Tuning a minibinder against a Penicillium DUF6593 protein

The target is a DUF6593 domain-containing protein from Penicillium: MDSMITAQYFIKQSQFRHHYTVTLRGDRQLYHVHNSGFTPGKPDLTFHKSTDASGPIAGVVKFRHFSSDAEIGLGDPKQPKVKEILHKEGFFKTAHWFRMTVKDGAQTFTWKRTHSLGRGSEWYKLVEESTQSVVAVFSAGSLVKRNGNIDIYVPLGEQFYQMTLFTGIAVVEKSRRQRSSGAGAGGGGGAGC

The starting design is a 63-residue helical minibinder: MSEEEEEEIGELFDRALKRLVARGDLEMIQLVFSKEDAAERDPSLRPELIRFLKRVIEYVESQ

Modelled complex:
Amino acid sequence: MDSMITAQYFIKQSQFRHHYTVTLRGDRQLYHVHNSGFTPGKPDLTFHKSTDASGPIAGVVKFRHFSSDAEIGLGDPKQPKVKEILHKEGFFKTAHWFRMTVKDGAQTFTWKRTHSLGRGSEWYKLVEESTQSVVAVFSAGSLVKRNGNIDIYVPLGEQFYQMTLFTGIAVVEKSRRQRSSGAGAGGGGGAGC
Amino acid sequence: MSEEEEEEIGELFDRALKRLVARGDLEMIQLVFSKEDAAERDPSLRPELIRFLKRVIEYVESQ
Repeated sequence: MDSMITAQYFIKQSQFRHHYTVTLRGDRQLYHVHNSGFTPGKPDLTFHKSTDASGPIAGVVKFRHFSSDAEIGLGDPKQPKVKEILHKEGFFKTAHWFRMTVKDGAQTFTWKRTHSLGRGSEWYKLVEESTQSVVAVFSAGSLVKRNGNIDIYVPLGEQFYQMTLFTGIAVVEKSRRQRSSGAGAGGGGGAGC
Repeated sequence: MSEEEEEEIGELFDRALKRLVARGDLEMIQLVFSKEDAAERDPSLRPELIRFLKRVIEYVESQ
């Protein structure tokens, strides 16, 4: 029974290029996420609404060069519908947060990693800070294989679902880049693991 | 904490959360997170966490 889930996304990371595929229940692919790890002038992640990079752009993630923050754009990057910042809490912290206006006003949402005690798959929770309620959970898979899912438990609308999904993948990608080279978004980003 | 205990906690945590998350059982999800947080702060609680996770697994796998 999954009647409490308001949106659910299944995520796979490709082995060599580290692109991501986002599918819905029933294997319907929603996004191809193109990873441009070292390509000047391009966003770090581009979310295409199709099965490959030929489809229309639903949003982008740009890791900043001079901070641990990331820029998140929803919609066509030439005229984004939403622009928000994904902030890293501190250099040695793994928590990342964003603000977003939802029906009850602007609220703060924080991704927190929760596997620090055990050696299982990485788990992230998205917490709404004013209530401390868990609003989404991201099973991000193992450190070497990033296959998992995001389950969202609040009906805050399509833009919130997209922001949650894009920021979740951004956090995981920052972690991956930090582990492989320390060359994440501008040389200071990403979660330790 | 021993490496064996740490590995057991990780395996139990994954099994429990996978099913709880799929069900959307927010109350149990938050309780599981809360107990893990407590055991991180106080290692003497880790045997209790293991026992708790086993009971959660029995519950979710019996459905």

The site combines a stretch of target loop, T114 to S121, with strands carrying W123, K125, V134, V137 and D151, and a further loop residue, Y153. The binder meets it with its first two helices. Helix 1 runs from the loop across W123 toward Y153, and helix 2 returns past V134 and K125 to the loop.

All structures and outcomes here come from computation, and none from experiment. Each mutant carries two swaps and is compared with the incumbent, the best design up to that point.

1. L26→F and E36→D, both in helix 2, rank worse than the starting design. The binder's L26 rests against target Y153, and its E36 against target L117. Phenylalanine brings a rigid ring to the first contact, while aspartate shortens the reach to the second. The mutant cannot be placed reliably on the target, so its contacts are unknown, and both swaps are dropped.

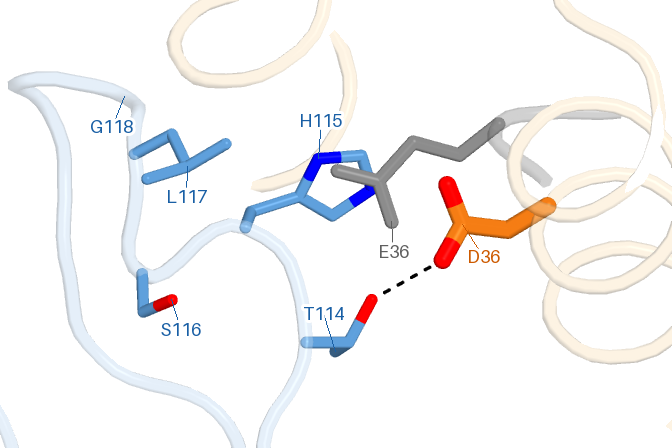
E36→D beside target H115, S116 and L117, with the old side chain gray, the new one orange and the target's residues blue, as in all the close-ups. Here and below, any dashes link polar atoms that lie close in one sampled model; the text follows the consensus of the predictions, so the two can differ.

2. With L26→W and E36→A, the design scores far below the incumbent. Tryptophan is much bulkier than the leucine next to target Y153, and alanine lacks most of the side chain that lay along L117. Crowding at one site or lost contact at the other could be responsible, but there is no dependable model of the complex to check.

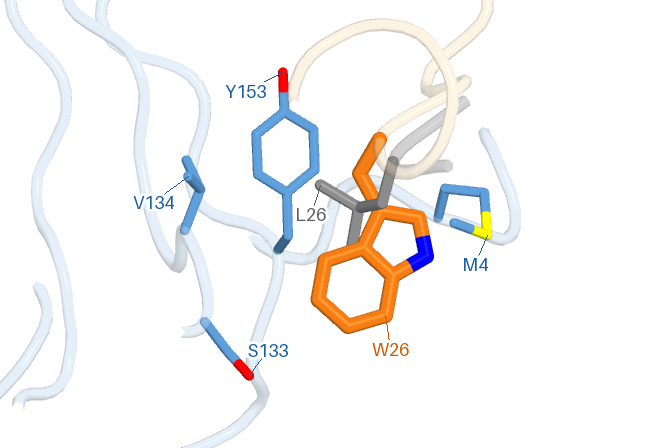
L26→W with target M4, S133, V134 and Y153.

3. V21→L in helix 1 and E40→Y in helix 2 are disfavored by the calculation. The incumbent's V21 nestles against target V137 and D151, with its backbone hydrogen-bonded to Y153, and its E40 hydrogen-bonds to target S116. Leucine moves the side chain's branch outward, and tyrosine replaces an acid with a large ring. The mutant's placement is too uncertain to say which matters.

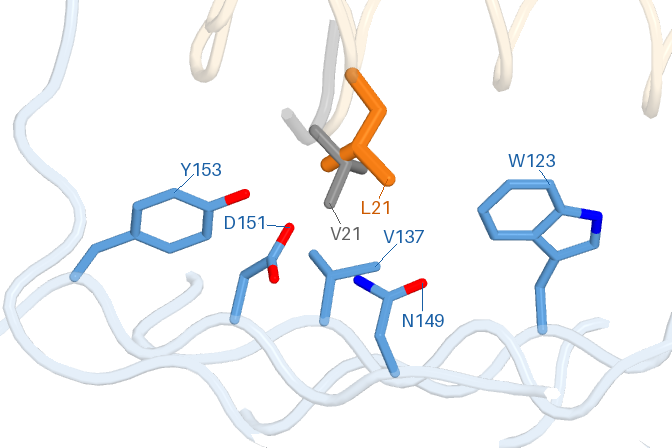
V21→L among target W123, V137, D151 and Y153.

4. E6→A and K18→R, both in helix 1, improve predicted binding, and this mutant becomes the incumbent. Position 6 gives up its contact with target G118 and its salt bridge to R119, forming a backbone-to-backbone hydrogen bond with R119 instead. R18 only grazes target W123, where the lysine had leaned on it. Elsewhere, binder I9 reaches G118 and binder G24 makes a backbone bond to target S3, while F33 loses target V137 and E40 its bond to S116. The benefit may come from this resettling more than from either new side chain.

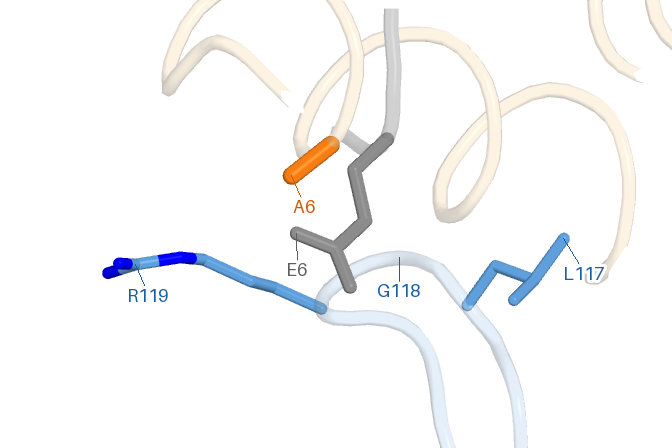
E6→A beside target L117, G118 and R119.

5. D14→L in helix 1, paired with E36→Q, ranks far lower than the incumbent. The binder's D14 sits against target G120 and S121 and hydrogen-bonds to S121 and W123, which a leucine side chain cannot do. E36, now touching target S116 and L117 and bonded to the L117 backbone, changes more gently, losing its charge but keeping its length. Losing the aspartate's bonds is the likelier cause, though the mutant gives no trustworthy structure.

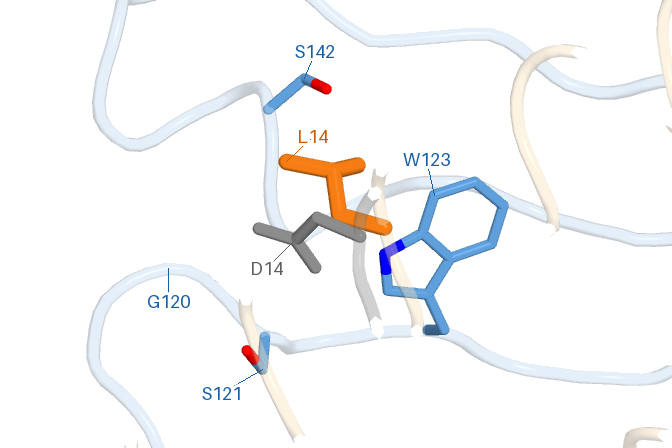
D14→L near target G120, S121 and W123.

6. L17→M in helix 1, together with E36→Q, is favored by the calculation, and both are carried forward. Flexible methionine covers target W123, as leucine did. Q36 hydrogen-bonds to the backbone of target H115 instead of L117; unlike glutamate, an amide can donate a bond as well as accept one. Helix 1 also shifts its hold, with binder E7 bonding to the R119 backbone as A6 lets go and touches L117. Neither swap can claim the gain alone, but glutamine's presence here points further to D14→L as the trouble in mutant 5.

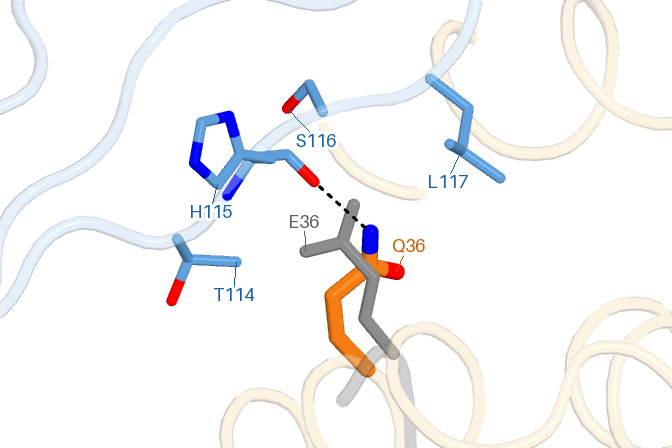
E36→Q beside target T114, H115, S116 and L117.

7. L26→A and Q30→R, a turn apart in helix 2, sharply reduce predicted binding. In the incumbent, L26 meets target Y153, while Q30 lies against target V134 and hydrogen-bonds to its backbone. Alanine removes most of a hydrophobic side chain, and arginine puts a longer, charged group in place of the amide. Both could loosen this end of the helix, although the calculation settles on no convincing arrangement.

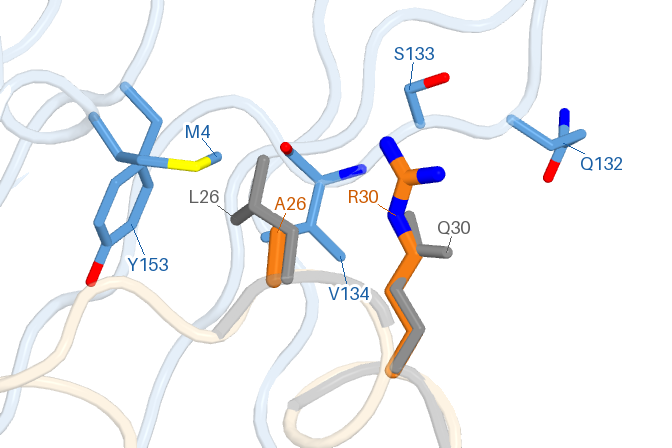
L26→A and Q30→R, laid onto the earlier design's pose, with target S133, V134 and Y153.

8. D14→Q combined with L26→A also ranks far worse than the incumbent. Glutamine can still form hydrogen bonds, but it is longer than aspartate and uncharged, so it may not suit target S121 and W123. Alanine again offers little to target Y153. With no reliable complex, and each position already changed in another steep decline, the blame cannot be divided.

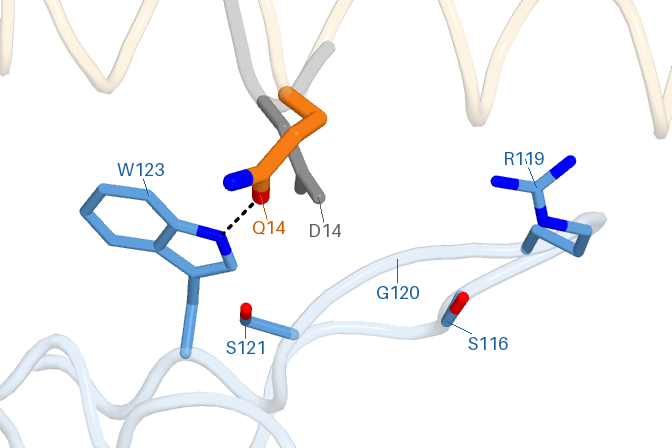
D14→Q near target R119, G120, S121 and W123.

9. A6→G and M17→L score below the incumbent. Binder A6 touches target L117, whereas glycine merely brushes R119 and is generally less stable in a helix. The restored leucine still covers target W123. Binder E7 loses its bond to the R119 backbone, and new contacts from L26 to target V134 and from E40 to L117 apparently do not compensate. A6 and M17 stay.

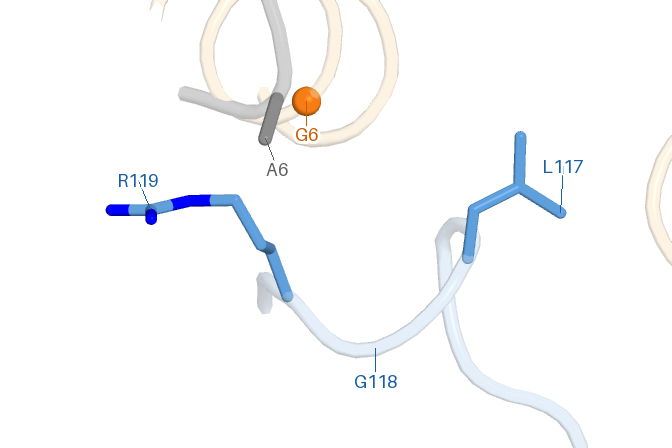
A6→G beside target L117, G118 and R119.

10. The pair R18→Q and L26→K ranks lower than the incumbent. Position 18 skims target W123 with either side chain. Position 26 changes more, as lysine leaves target Y153 to hydrogen-bond with S133. The backbone bond from binder V21 to Y153 disappears, as do E7's bond to R119 and E40's packing against H115, although binder E3 gains a salt bridge to R119. A polar contact seems a poor exchange for leucine against an aromatic ring.

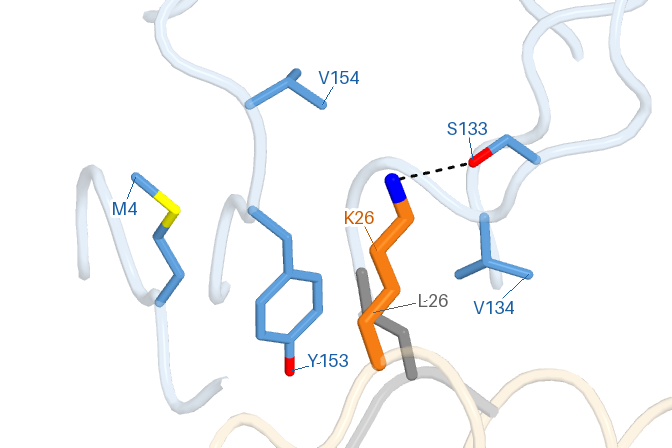
L26→K with target M4, S133, V134 and Y153.

11. Q30→V and E40→N, both in helix 2, are strongly disfavored by the calculation. Valine still touches target V134 but cannot reproduce the glutamine's bond to its backbone. E40, which in the incumbent rests on target H115 and bonds to its backbone, becomes a shorter asparagine that hardly reaches L117. Binder V21 also loses its hold on target V137 and Y153. Removing backbone anchors at both ends of the helix plausibly unsettles the wider interface.

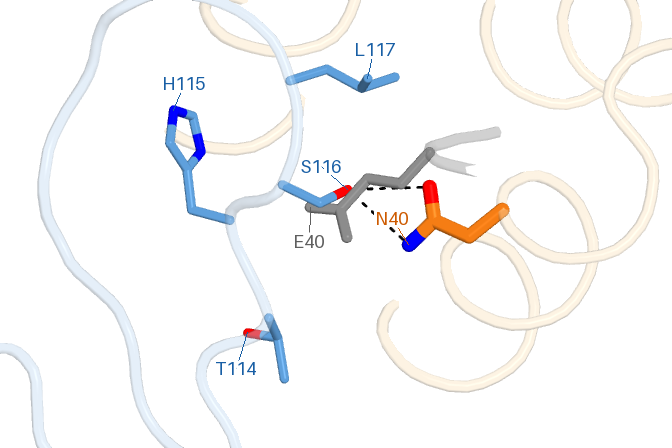
E40→N beside target T114, H115, S116 and L117.

12. A6→W and V21→F leave predicted binding about unchanged, so the incumbent stays. W6 touches target L117, as alanine did. F21 keeps target V137 and D151 and spreads to W123, S139 and N149, but loses the backbone bond to Y153. Meanwhile binder E7 loses its hold on target R119, salt bridge included. There is evidently room in the model for large rings, but their extra surface may only offset the lost polar contacts.

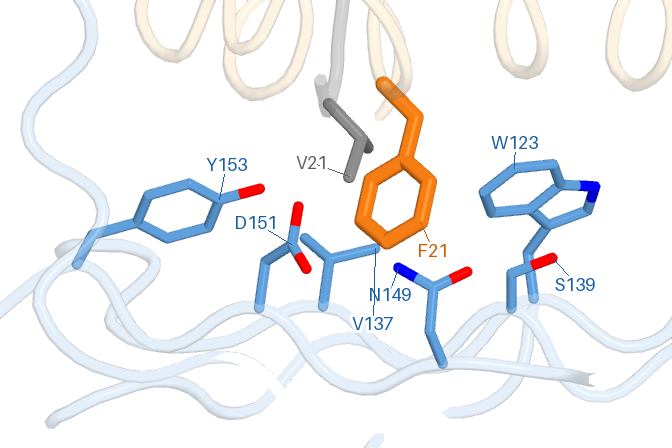
V21→F among target W123, V137, S139, N149, D151 and Y153.

13. R46→Y and L49→R, both in helix 3, rank better and give a new incumbent. R46 lay against target L117, but the tyrosine has no lasting contact with the target. Position 49 goes from no lasting contact to a light touch on S116 and L117. Binder A6 and E7 also lose their packing against L117 and R119, respectively. These contacts do not explain the improvement.

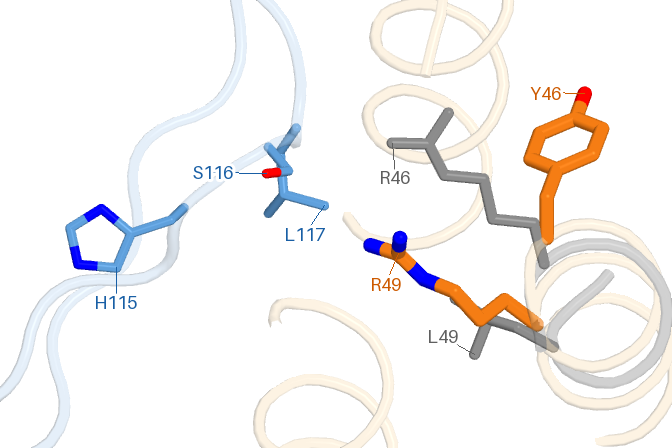
R46→Y and L49→R with target H115, S116 and L117.

14. With E5→Q and A6→E, near the start of helix 1, the design scores above the incumbent and replaces it. Position 5 stays clear of the target either way, though glutamine removes a charge from a very acidic stretch. A6 was by now only skirting target S116, L117 and G118, and the longer glutamate settles against S116. This restores the starting residue with a different partner, suggesting that what suits position 6 depends on the rest of the binder.

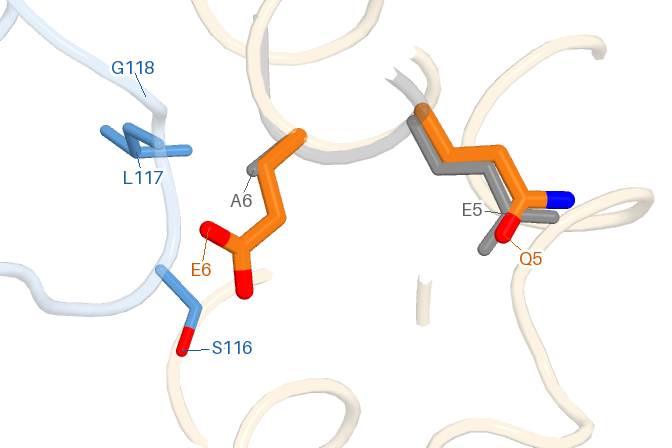
A6→E and E5→Q with target S116, L117 and G118.

15. E7→K and R49→E, two charge reversals, reduce predicted binding. Binder E7 lies against target G118 and bonds to the R119 backbone. Lysine, which cannot accept a hydrogen bond with its side chain, keeps only a glancing contact with G118, and E49 loses the arginine's light touch on the loop. Binder F13 also comes off target L117, and Q30 loses its bond to V134. A few gains, including R18 against W123, seem insufficient to make up for this.

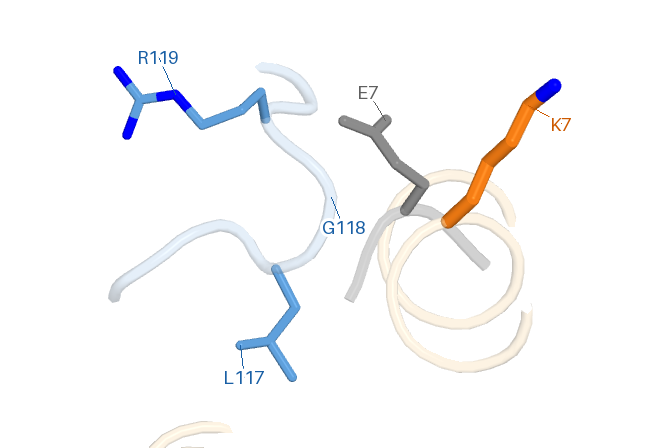
E7→K beside target L117, G118 and R119.

16. E7→R and Q36→E rank worse than the incumbent. R7 makes no persistent target contact, perhaps because it brings a positive charge near target R119. E36 exchanges the glutamine's H115 backbone bond and L117 contact for hydrogen bonds to S116, and binder E6 loses its own contact with S116. The result fits a preference for E7 and Q36, without separating the two.

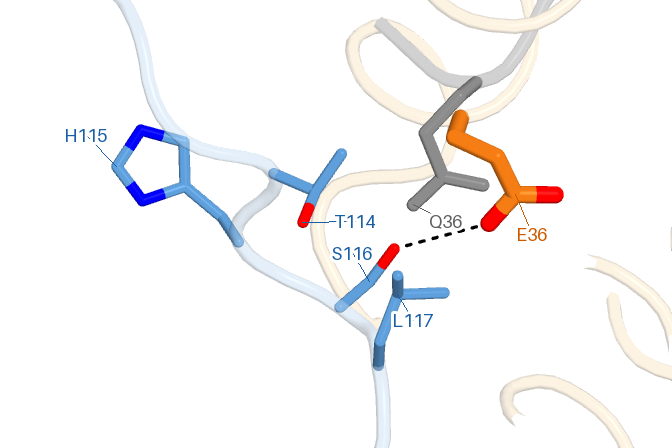
Q36→E beside target T114, H115, S116 and L117.

The best design overall is mutant 14: MSEEQEEEIGELFDRAMRRLVARGDLEMIQLVFSKQDAAERDPSLYPERIRFLKRVIEYVESQ

It ranks far above the start and has a confidently predicted interface. It carries E5→Q, L17→M, K18→R, E36→Q, R46→Y and L49→R, with position 6 back at glutamate.

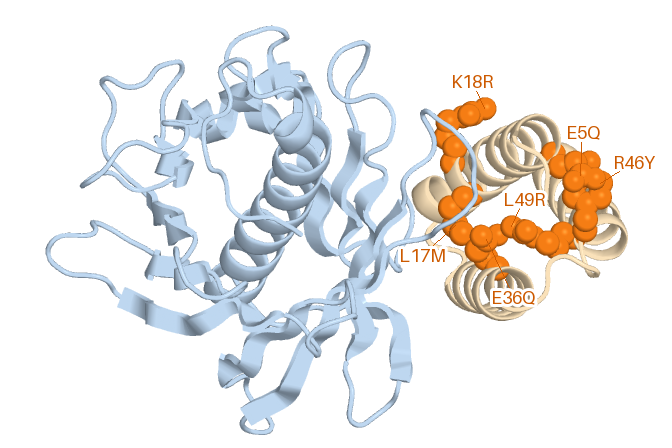
The whole final complex, with the target pale blue, the binder pale orange and the side chains that differ from the start as orange spheres.

What does this target want from a binder? Since swaps always come in pairs, preferences at single positions remain inferences. The predictions favor a hydrophobic center, with binder F13, M17 and F33 gathered around target W123, V21 against V137, and L26 against M4 and Y153. Phenylalanine at 21 is tolerated, with no net gain in the pairing tried.

Around that center, they favor polar side chains of the right length. Binder D14 bonds to target S121 and W123, and D37 keeps its salt bridge to K125, though it is never varied. Others take hold of the target's backbone: E7 at R119, Q30 at V134, and Q36 and E40 at H115.

The predictions argue against a positive charge at binder position 7, against replacing D14, Q30 or E40 with the side chains tried, and against trading L26 for something tiny, aromatic or charged. They give no automatic reward for extra contacts, and favor keeping the hydrophobic center and its surrounding hydrogen bonds together.